# Antibody mutations against a bacterial cupin domain

A phenylalanine, the first of an adjacent pair, marked the site where an antibody Fv met its target, a bacterial cupin domain-containing protein. All structures and effects described here came from computational prediction rather than measurement.

Target: MIPIISAHSAKGAFFKVLATTEKSQVAVMTLEPGEDSGEGDIHTGDQVIYILEGEARVVVKDEEGIARKGDVTVIPAQSPHRIYNNVGATLFFLSFYSSPEY

Starting antibody: VH: EVQLVQSGAEVKKPGESLKISCKGSGYIFTWYSIHWVRQAPGQRLEWMGSIKAENGEPAYNQKFKDRFVFSLDTSVSTAYLQISSLKAEDTAVYYCARAQLRVMAYWGQGTTVTVSS VL: DIQMTQSPSSVSASVGDRVTITCSASQGIKWGVNWYQQKPGKAPKLLIYHLDNLQSGVPSRFSGSGSGTDFTLTISSLQPEDFATYYCQYQKREVATFGGGTKLEIK

In silico complex, binder last:
């Protein structure tokens, strides 16, 4: 049985884990204007971020960039990072962790 | 692994002061807030406030805006709680915690403070 | 500021029972609450974060639910090691509020 999970049904939750397997974990995050992912962290595996709605300021180590709806960014393993919502709309994005982190 | 190690137990007299340390390791100290939580004997957890290690900006619970000061020394990855003019009612266990994803996932072991004549 | 009210303040139950503990917020909260377990002499331990995310290493008998102002921690089959005080907590940015706690005693 293949689980099919609605990511949008979890919109509004600050952080919600949707699925976890031995090697993969999928979660979503919702940030209101002026909020950020909180304390950034270093993950043991890679993290792929896909922007579902809004605009993110993505900070990785000493670099940063803007990701908008439809954009993908990959945060390599052991890279400190933090996600900010610096605009006036809700930011909603998906994170894929290769391997489970949470 | 993320660890928070607090300074040892303190026995003090009313009117004295003390400074509790909370040393973080296994993570980038300046990326996280440190929260301080008090628990008097037999009582509930009380959030005292937090400090952003990024810039030293504190946020105090109104109950703890007097006599309680949060500070940092980022060169040694350590947060401090200073309590002045100690009162018997300050007798408690004081915890530091590091927030992640807006939850206190990592806690120090606690520092027991006893204030008695 | 948001205030968190827990009930009951204490509960006695038998091993194997289903136990529910509730937490009410003074106003609607968007992201749910966190739940902690604290045993005597020990620091709190995170169980559930942001409503219903199970912390790694926490047994699946623990679950969280709720919406708006009312939130519940459920232990589906109580075990002897579950003797503890349970706290709900809400955190927004760098500000946090704990509930009053619920002591769980096993008969």
């Amino acid at each position: 049985m293949i689980p099919i999970i609605s990511a949008h049904s979890a919109k509004g939750a600050f952080f919600k884990v949707l699925a976890t397997t031995e090697k993969s974990q999928v979660a979503v995050m919702t940030l209101e204007p002026g909020e950020d992912s909180g304390e950034g962290d270093i993950h043991t595996g890679d993290q792929v971020i896909y922007i579902l709605e809004g605009e993110a300021r993505v900070v990785v180590k000493d670099e940063e960039g803007i990701a908008r709806k439809g954009d993908v960014t990959v945060i390599p393993a052991q890279s400190p990072h933090r996600i900010y919502n610096n605009v006036g709309a809700t930011l909603f994005f998906l994170s894929f962790y290769s391997s489970p982190e949470y | 692994e993320v660890q928070l190690v607090q300074s040892g137990a303190e026995v003090k007299k009313p009117g004295e002061s003390l400074k509790i340390s909370c040393k973080g390791s296994g993570y980038i100290f300046t990326w996280y807030s440190i929260h301080w939580v008090r628990q008097a004997p037999g009582q509930r957890l009380e959030w005292m406030g937090s400090i952003k290690a990024e810039n030293g900006e504190p946020a105090y619970n109104q109950k703890f805006k007097d006599r309680f000061v949060f500070s940092l020394d980022t060169s040694v990855s350590t947060a401090y709680l200073q309590i002045s003019s100690l009162k018997a009612e300050d007798t408690a266990v004081y915890y530091c915690a590091r927030a992640q994803l807006r939850v206190m996932a990592y806690w120090g072991q606690g520092t027991t403070v006893t204030v008695s004549s | 500021d948001i205030q968190m009210t827990q009930s009951p303040s204490s509960v006695s139950a038998s091993v194997g029972d289903r136990v529910t503990i509730t937490c009410s917020a003074s106003q609607g909260i968007k992201w749910g609450v966190n739940w902690y377990q604290q045993k005597p002499g020990k620091a709190p331990k995170l169980l559930i974060y942001h409503l219903d995310n199970l912390q790694s290493g926490v047994p699946s008998r623990f679950s969280g639910s709720g919406s708006g102002t009312d939130f519940t921690l459920t232990i589906s089959s109580l075990q002897p090691e579950d003797f503890a005080t349970y706290y709900c907590q809400y955190q927004k940015r760098e500000v946090a509020t704990f509930g009053g706690g619920t002591k769980l005693e096993i008969k």

Numbering runs sequentially along each chain. Antibody residues are labelled VH or VL, and all others belong to the target. The site comprised Phe14, the strand from Phe15 to Val17, an acidic loop from Glu32 to Ile42, and nearby Pro80 and Tyr102.

## VL R93Y

Due to VL R93Y, the predicted interaction was reinforced. In CDR-L3, the arginine had only grazed Gly34 and Glu35, whereas the tyrosine rested against Glu35. Light contacts with Gly40 and Glu32 were lost elsewhere. The mutation was carried forward.

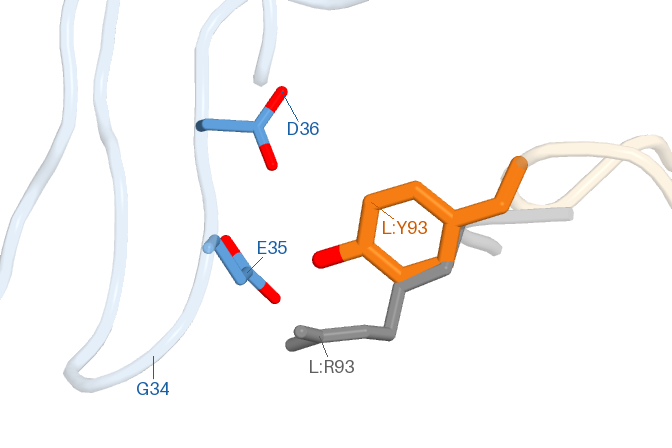
VL R93Y beside Gly34, Glu35 and Asp36, with the old side chain gray, the new one orange and target residues blue. Dashes in these pictures mark polar contacts in a single prediction; the description keeps to bonds found in a majority of the models.

## VH Y32H + L101D

Next to the best design so far, the VH Y32H + L101D variant was predicted to bind worse. Both side chains at VH 32 made only marginal contact. In CDR-H3, VH Leu101 had lain against Phe15 and Tyr102. The aspartate hydrogen-bonded to Tyr102 but left Phe15 and approached Asp41. Repulsion may have contributed, although neither mutation was tested alone.

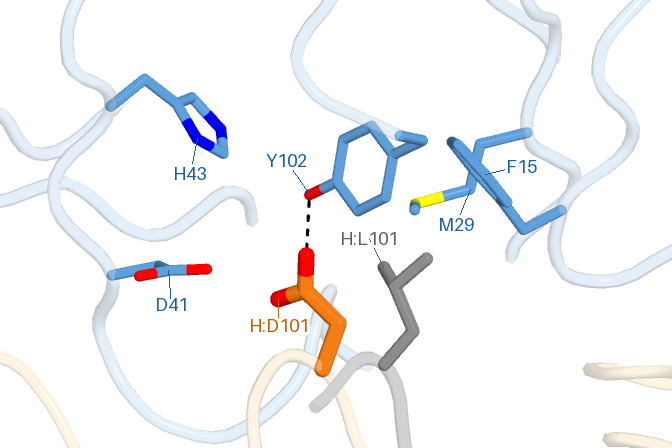
VH L101D near Phe15, Asp41 and Tyr102.

## VL W31D

The effect of VL W31D on predicted binding was about neutral. The CDR-L1 tryptophan had touched Phe14 and Glu35, and the aspartate kept only Phe14. VH Leu101 reached Phe14, while VH Arg102 lost its salt bridge to Asp36. The large ring seemed dispensable, but the mutation was not kept.

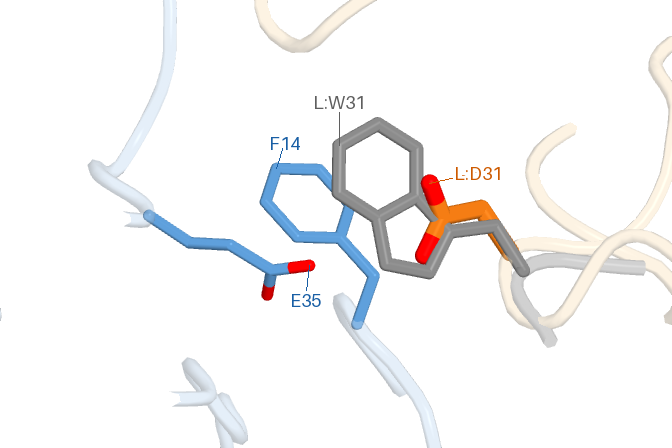
VL W31D beside Phe14 and Glu35.

## VH I28L + L101Y

Consider VH I28L + L101Y. Relative to the best design so far, predicted affinity was lowered. VH Leu28 met Ile42 more closely than the isoleucine had. VH Tyr101 retained the contacts with Phe15 and Tyr102, reached Phe14 and Met29, and hydrogen-bonded to Asp41. The broader contact did not pay, perhaps because the bridge from VH Arg102 to Asp36 was lost.

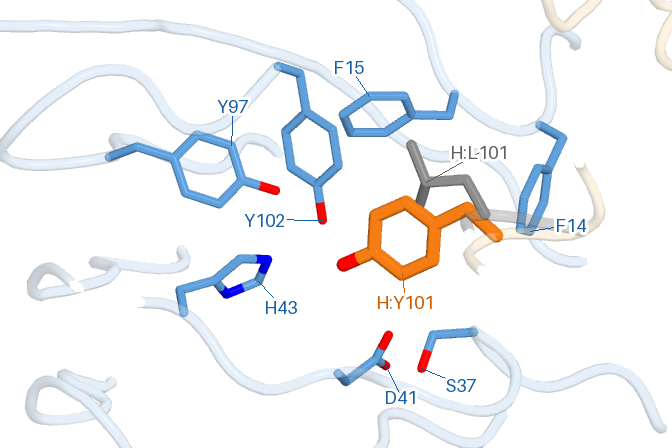
VH L101Y among Phe14, Phe15, Asp41 and Tyr102.

## VL Y49F + N53W

Due to VL Y49F + N53W, the predicted interaction was severely undermined, and no reliable complex emerged. VL Tyr49, a framework residue, had leaned on Phe15. In CDR-L2, VL Asn53 had touched Lys16 and hydrogen-bonded to the backbone of Phe15 and Val17. The pair removed both a hydroxyl and an amide from this strand contact.

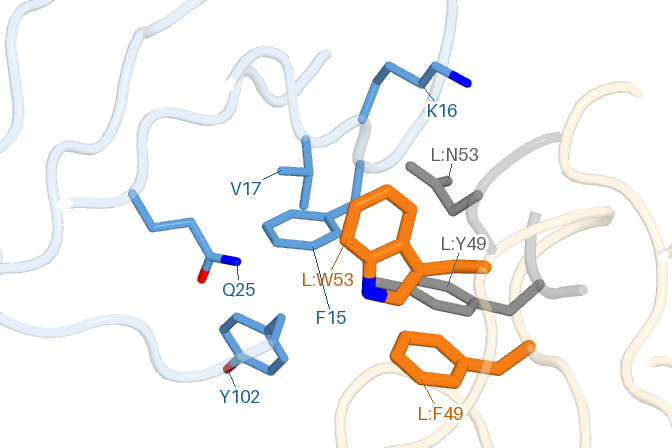
VL Y49F + N53W near Phe15, Lys16 and Val17.

## VL N53W

Next to the best design so far, the VL N53W variant was predicted to bind far worse, again without a dependable pose. This mutation alone therefore sufficed for the loss. An asparagine amide can both donate and accept hydrogen bonds along a strand edge, which a bulky indole probably could not reproduce.

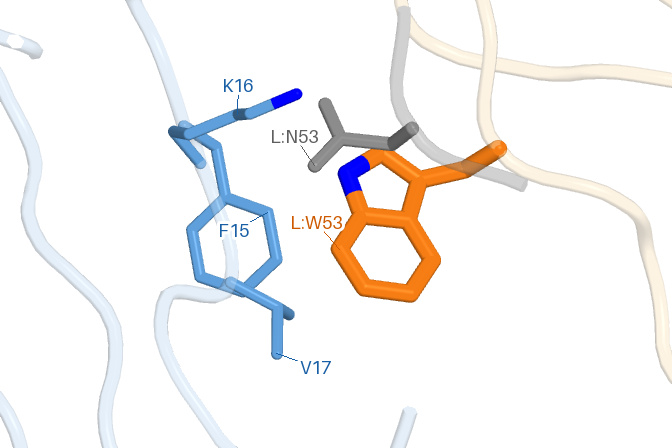
VL N53W beside Phe15, Lys16 and Val17.

## VL D52I + Y93W

The effect of VL D52I + Y93W on predicted binding was negative. VL Ile52 still touched Lys16 but could not form the aspartate's salt bridge. At VL 93, the contact shifted from Glu35 to Asp36. New hydrogen bonds from CDR-H1 to Gly40 did not compensate. The lost charge pair was a plausible cause, though it was not isolated.

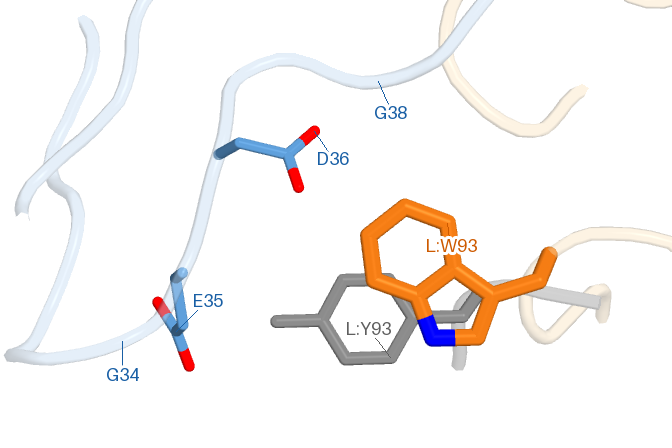
VL Y93W near Gly34, Glu35, Asp36 and Gly38.

## VL Y49E

Consider VL Y49E. Relative to the best design so far, predicted affinity was sharply lowered, and the antibody could not be placed with confidence. A carboxylate, which favors water, was probably a poor substitute for the ring against Phe15.

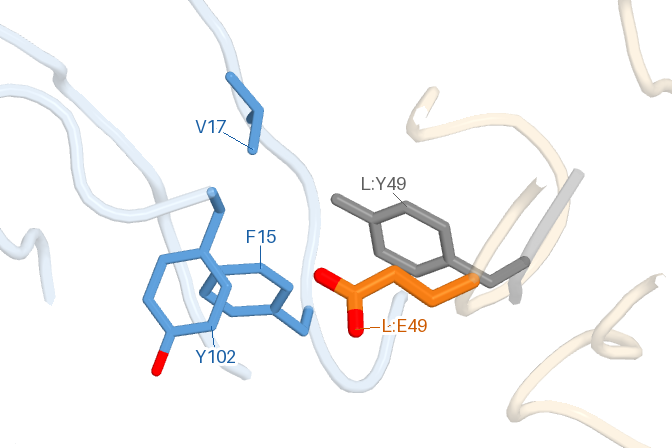
VL Y49E near Phe15, Val17 and Tyr102.

## VH L101D + VL N53L

Due to VH L101D + VL N53L, the predicted interaction was greatly weakened, leaving no trustworthy pose. The pair removed the leucine beside Phe15 and Tyr102 and the amide that bonded to the strand backbone. Either loss could have mattered.

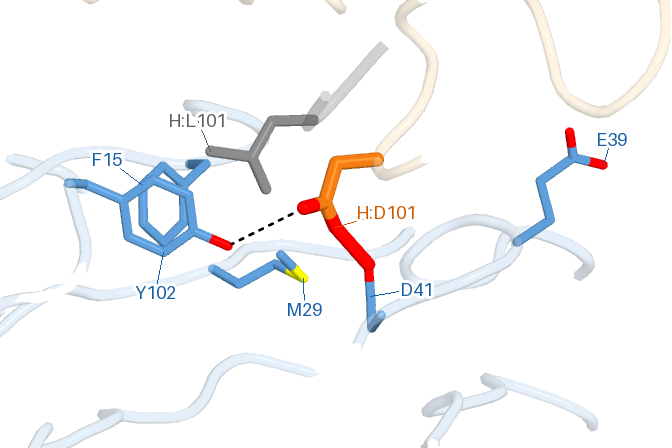
VH L101D near Phe15, Asp41 and Tyr102.

## VL Y49D

Next to the best design so far, the VL Y49D variant was predicted to bind worse. The aspartate only brushed Phe15, again suggesting that an acid could not replace the ring. The contacts did not explain why it cost less than glutamate.

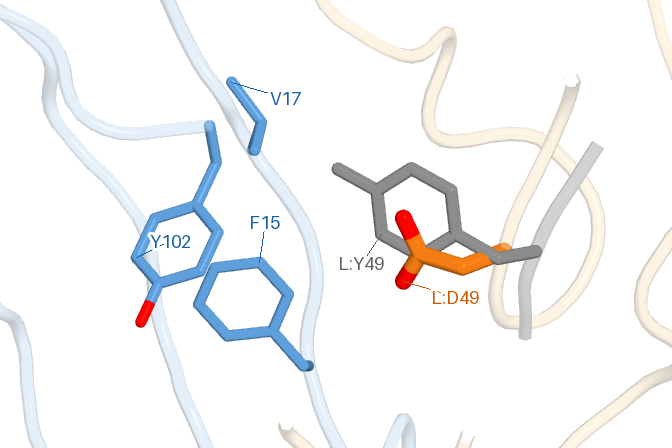
VL Y49D near Phe15, Val17 and Tyr102.

## VH Q100L + VL Y49W

The effect of VH Q100L + VL Y49W on predicted binding was strongly negative, and no convincing complex formed. VH Gln100 had lain against Tyr102, and VL Tyr49 against Phe15. Keeping an aromatic ring at VL 49 was not enough here, although the fault could have lain with either mutation.

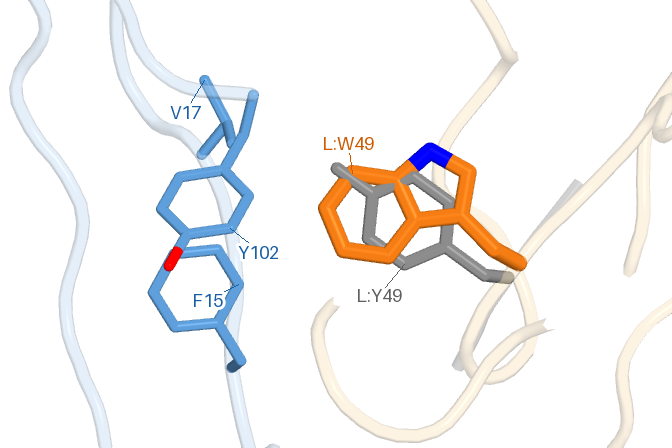
VL Y49W near Phe15, Val17 and Tyr102.

## VL W31L + Y49D

Consider VL W31L + Y49D. Relative to the best design so far, predicted affinity fell steeply, and the pose became uncertain. The pair fared worse than VL Y49D alone, suggesting that losing the tryptophan at Phe14 added harm once the Phe15 contact was weakened.

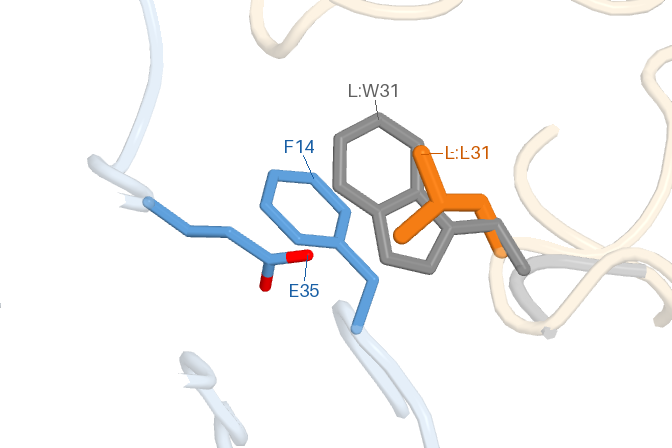
VL W31L beside Phe14 and Glu35.

## VL Y93E

With VL Y93E, the predicted interaction was essentially undisturbed, and the tyrosine was retained. The glutamate gave up Glu35 and made no persistent target contact. The earlier gain at this position may thus have owed more to removing arginine than to adding a ring.

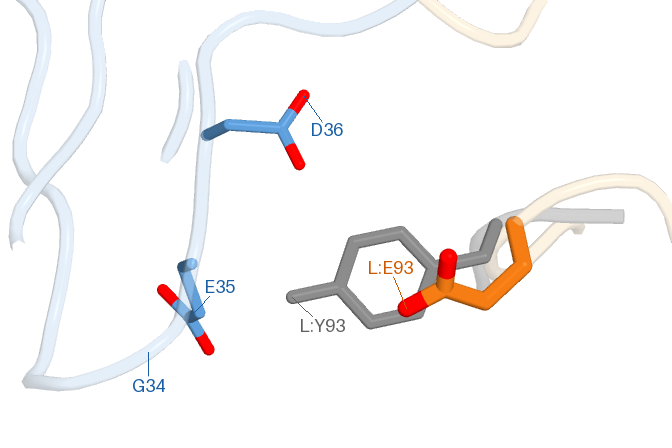
VL Y93E near Gly34, Glu35 and Asp36.

## VL K30R

Next to the best design so far, the VL K30R variant was predicted to bind better. The CDR-L1 lysine had only skimmed Gly12 and Glu32. The arginine lay against Glu32 and formed a salt bridge with Glu35, probably helped by its longer reach and broad guanidinium group. VH Tyr32 also gained a hydrogen bond to the Gly40 backbone. The mutation was carried forward.

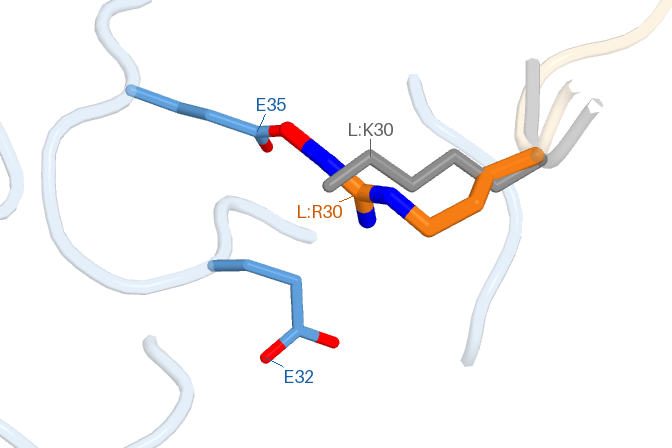
VL K30R beside Glu32 and Glu35.

## VH W31F + VL L51A

The effect of VH W31F + VL L51A on predicted binding was about neutral, and neither was kept. In CDR-H1, the phenylalanine preserved the tryptophan's contacts with Gly40 and Pro80 but lost Asp41. Neither side chain at VL 51 steadily touched the target.

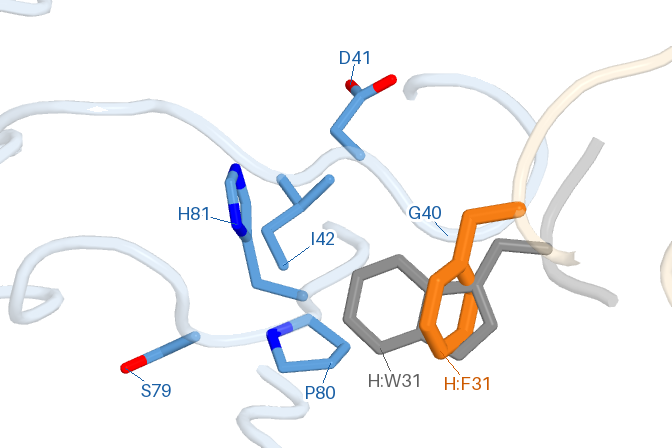
VH W31F near Gly40, Asp41, Ile42 and Pro80.

## VH W31F + A99E

Consider VH W31F + A99E. Relative to the best design so far, predicted affinity was raised, and both were carried forward. VH Phe31 exchanged Gly40 and Asp41 for Ile42 while keeping Pro80. In CDR-H3, VH Glu99 sat close to the like-charged Glu39, which the alanine had scarcely reached. That pairing would normally be unfavorable, so the contacts did not readily explain the gain.

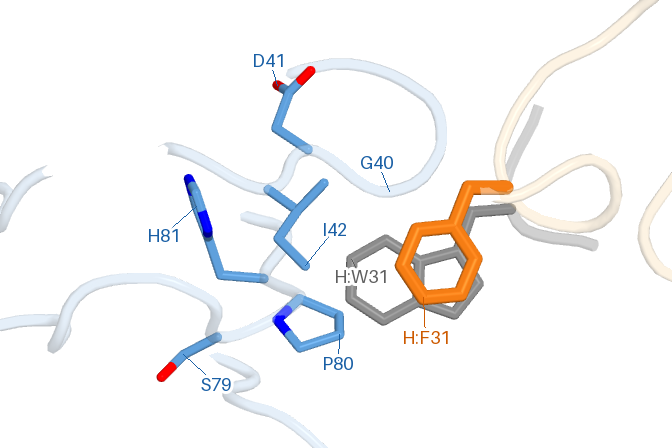
VH W31F near Gly40, Asp41, Ile42 and Pro80.

## VH F31V + R102Q

Due to VH F31V + R102Q, the predicted interaction was reinforced, and both were kept. The smaller valine held Ile42 and Pro80 and regained Gly40 and Asp41, while VH Tyr32 gained a hydrogen bond to Asp41. VH Gln102 preserved the arginine's contacts with Phe14 and Gly38, giving up the Asp36 salt bridge but also a like-charge encounter with Arg82. Closer fit and reduced repulsion may both have helped.

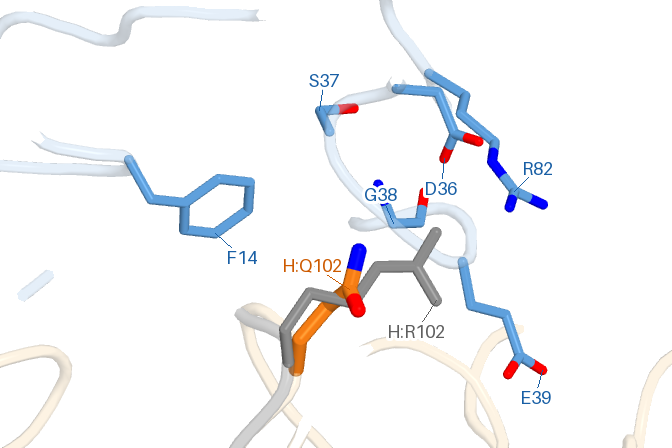
VH R102Q among Phe14, Asp36, Gly38 and Arg82.

## What the predictions favor

The best design carried VH W31V + A99E + R102Q and VL K30R + R93Y. It was predicted to bind far better than the starting antibody, with a confidently modelled interface.

Final antibody: VH: EVQLVQSGAEVKKPGESLKISCKGSGYIFTVYSIHWVRQAPGQRLEWMGSIKAENGEPAYNQKFKDRFVFSLDTSVSTAYLQISSLKAEDTAVYYCAREQLQVMAYWGQGTTVTVSS VL: DIQMTQSPSSVSASVGDRVTITCSASQGIRWGVNWYQQKPGKAPKLLIYHLDNLQSGVPSRFSGSGSGTDFTLTISSLQPEDFATYYCQYQKYEVATFGGGTKLEIK

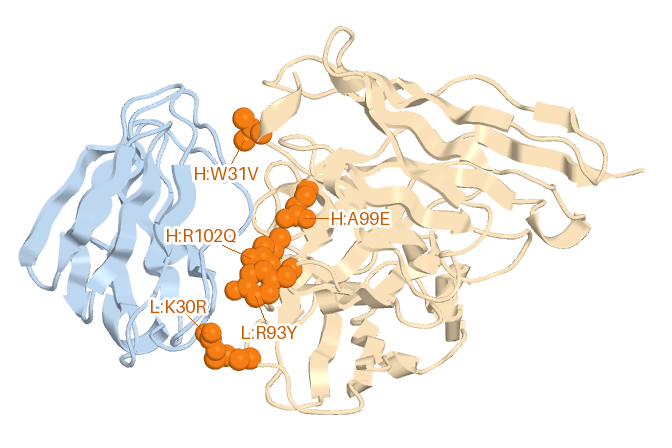
The final complex, with the target pale blue, the antibody pale orange and side chains that differ from the start as orange spheres.

Along the strand, the predictions favored keeping tyrosine at VL 49 against Phe15 and asparagine at VL 53 for the backbone of Phe15 and Val17. With less direct evidence, they also favored aspartate at VL 52 opposite Lys16 and leucine at VH 101 against Phe15 and Tyr102.

At the acidic loop, they favored arginine at VL 30 to pair with Glu35. Compact valine at VH 31, beside Ile42 and Pro80, and neutral glutamine at VH 102, beside Phe14, were favored as a pair. Charge alone was a poor guide, since tyrosine outperformed arginine at VL 93 and glutamate was accommodated at VH 99.

The clearest things to avoid were acids at VL 49 and tryptophan at VL 53. Every design that altered either position, or VH 101, was predicted to bind worse.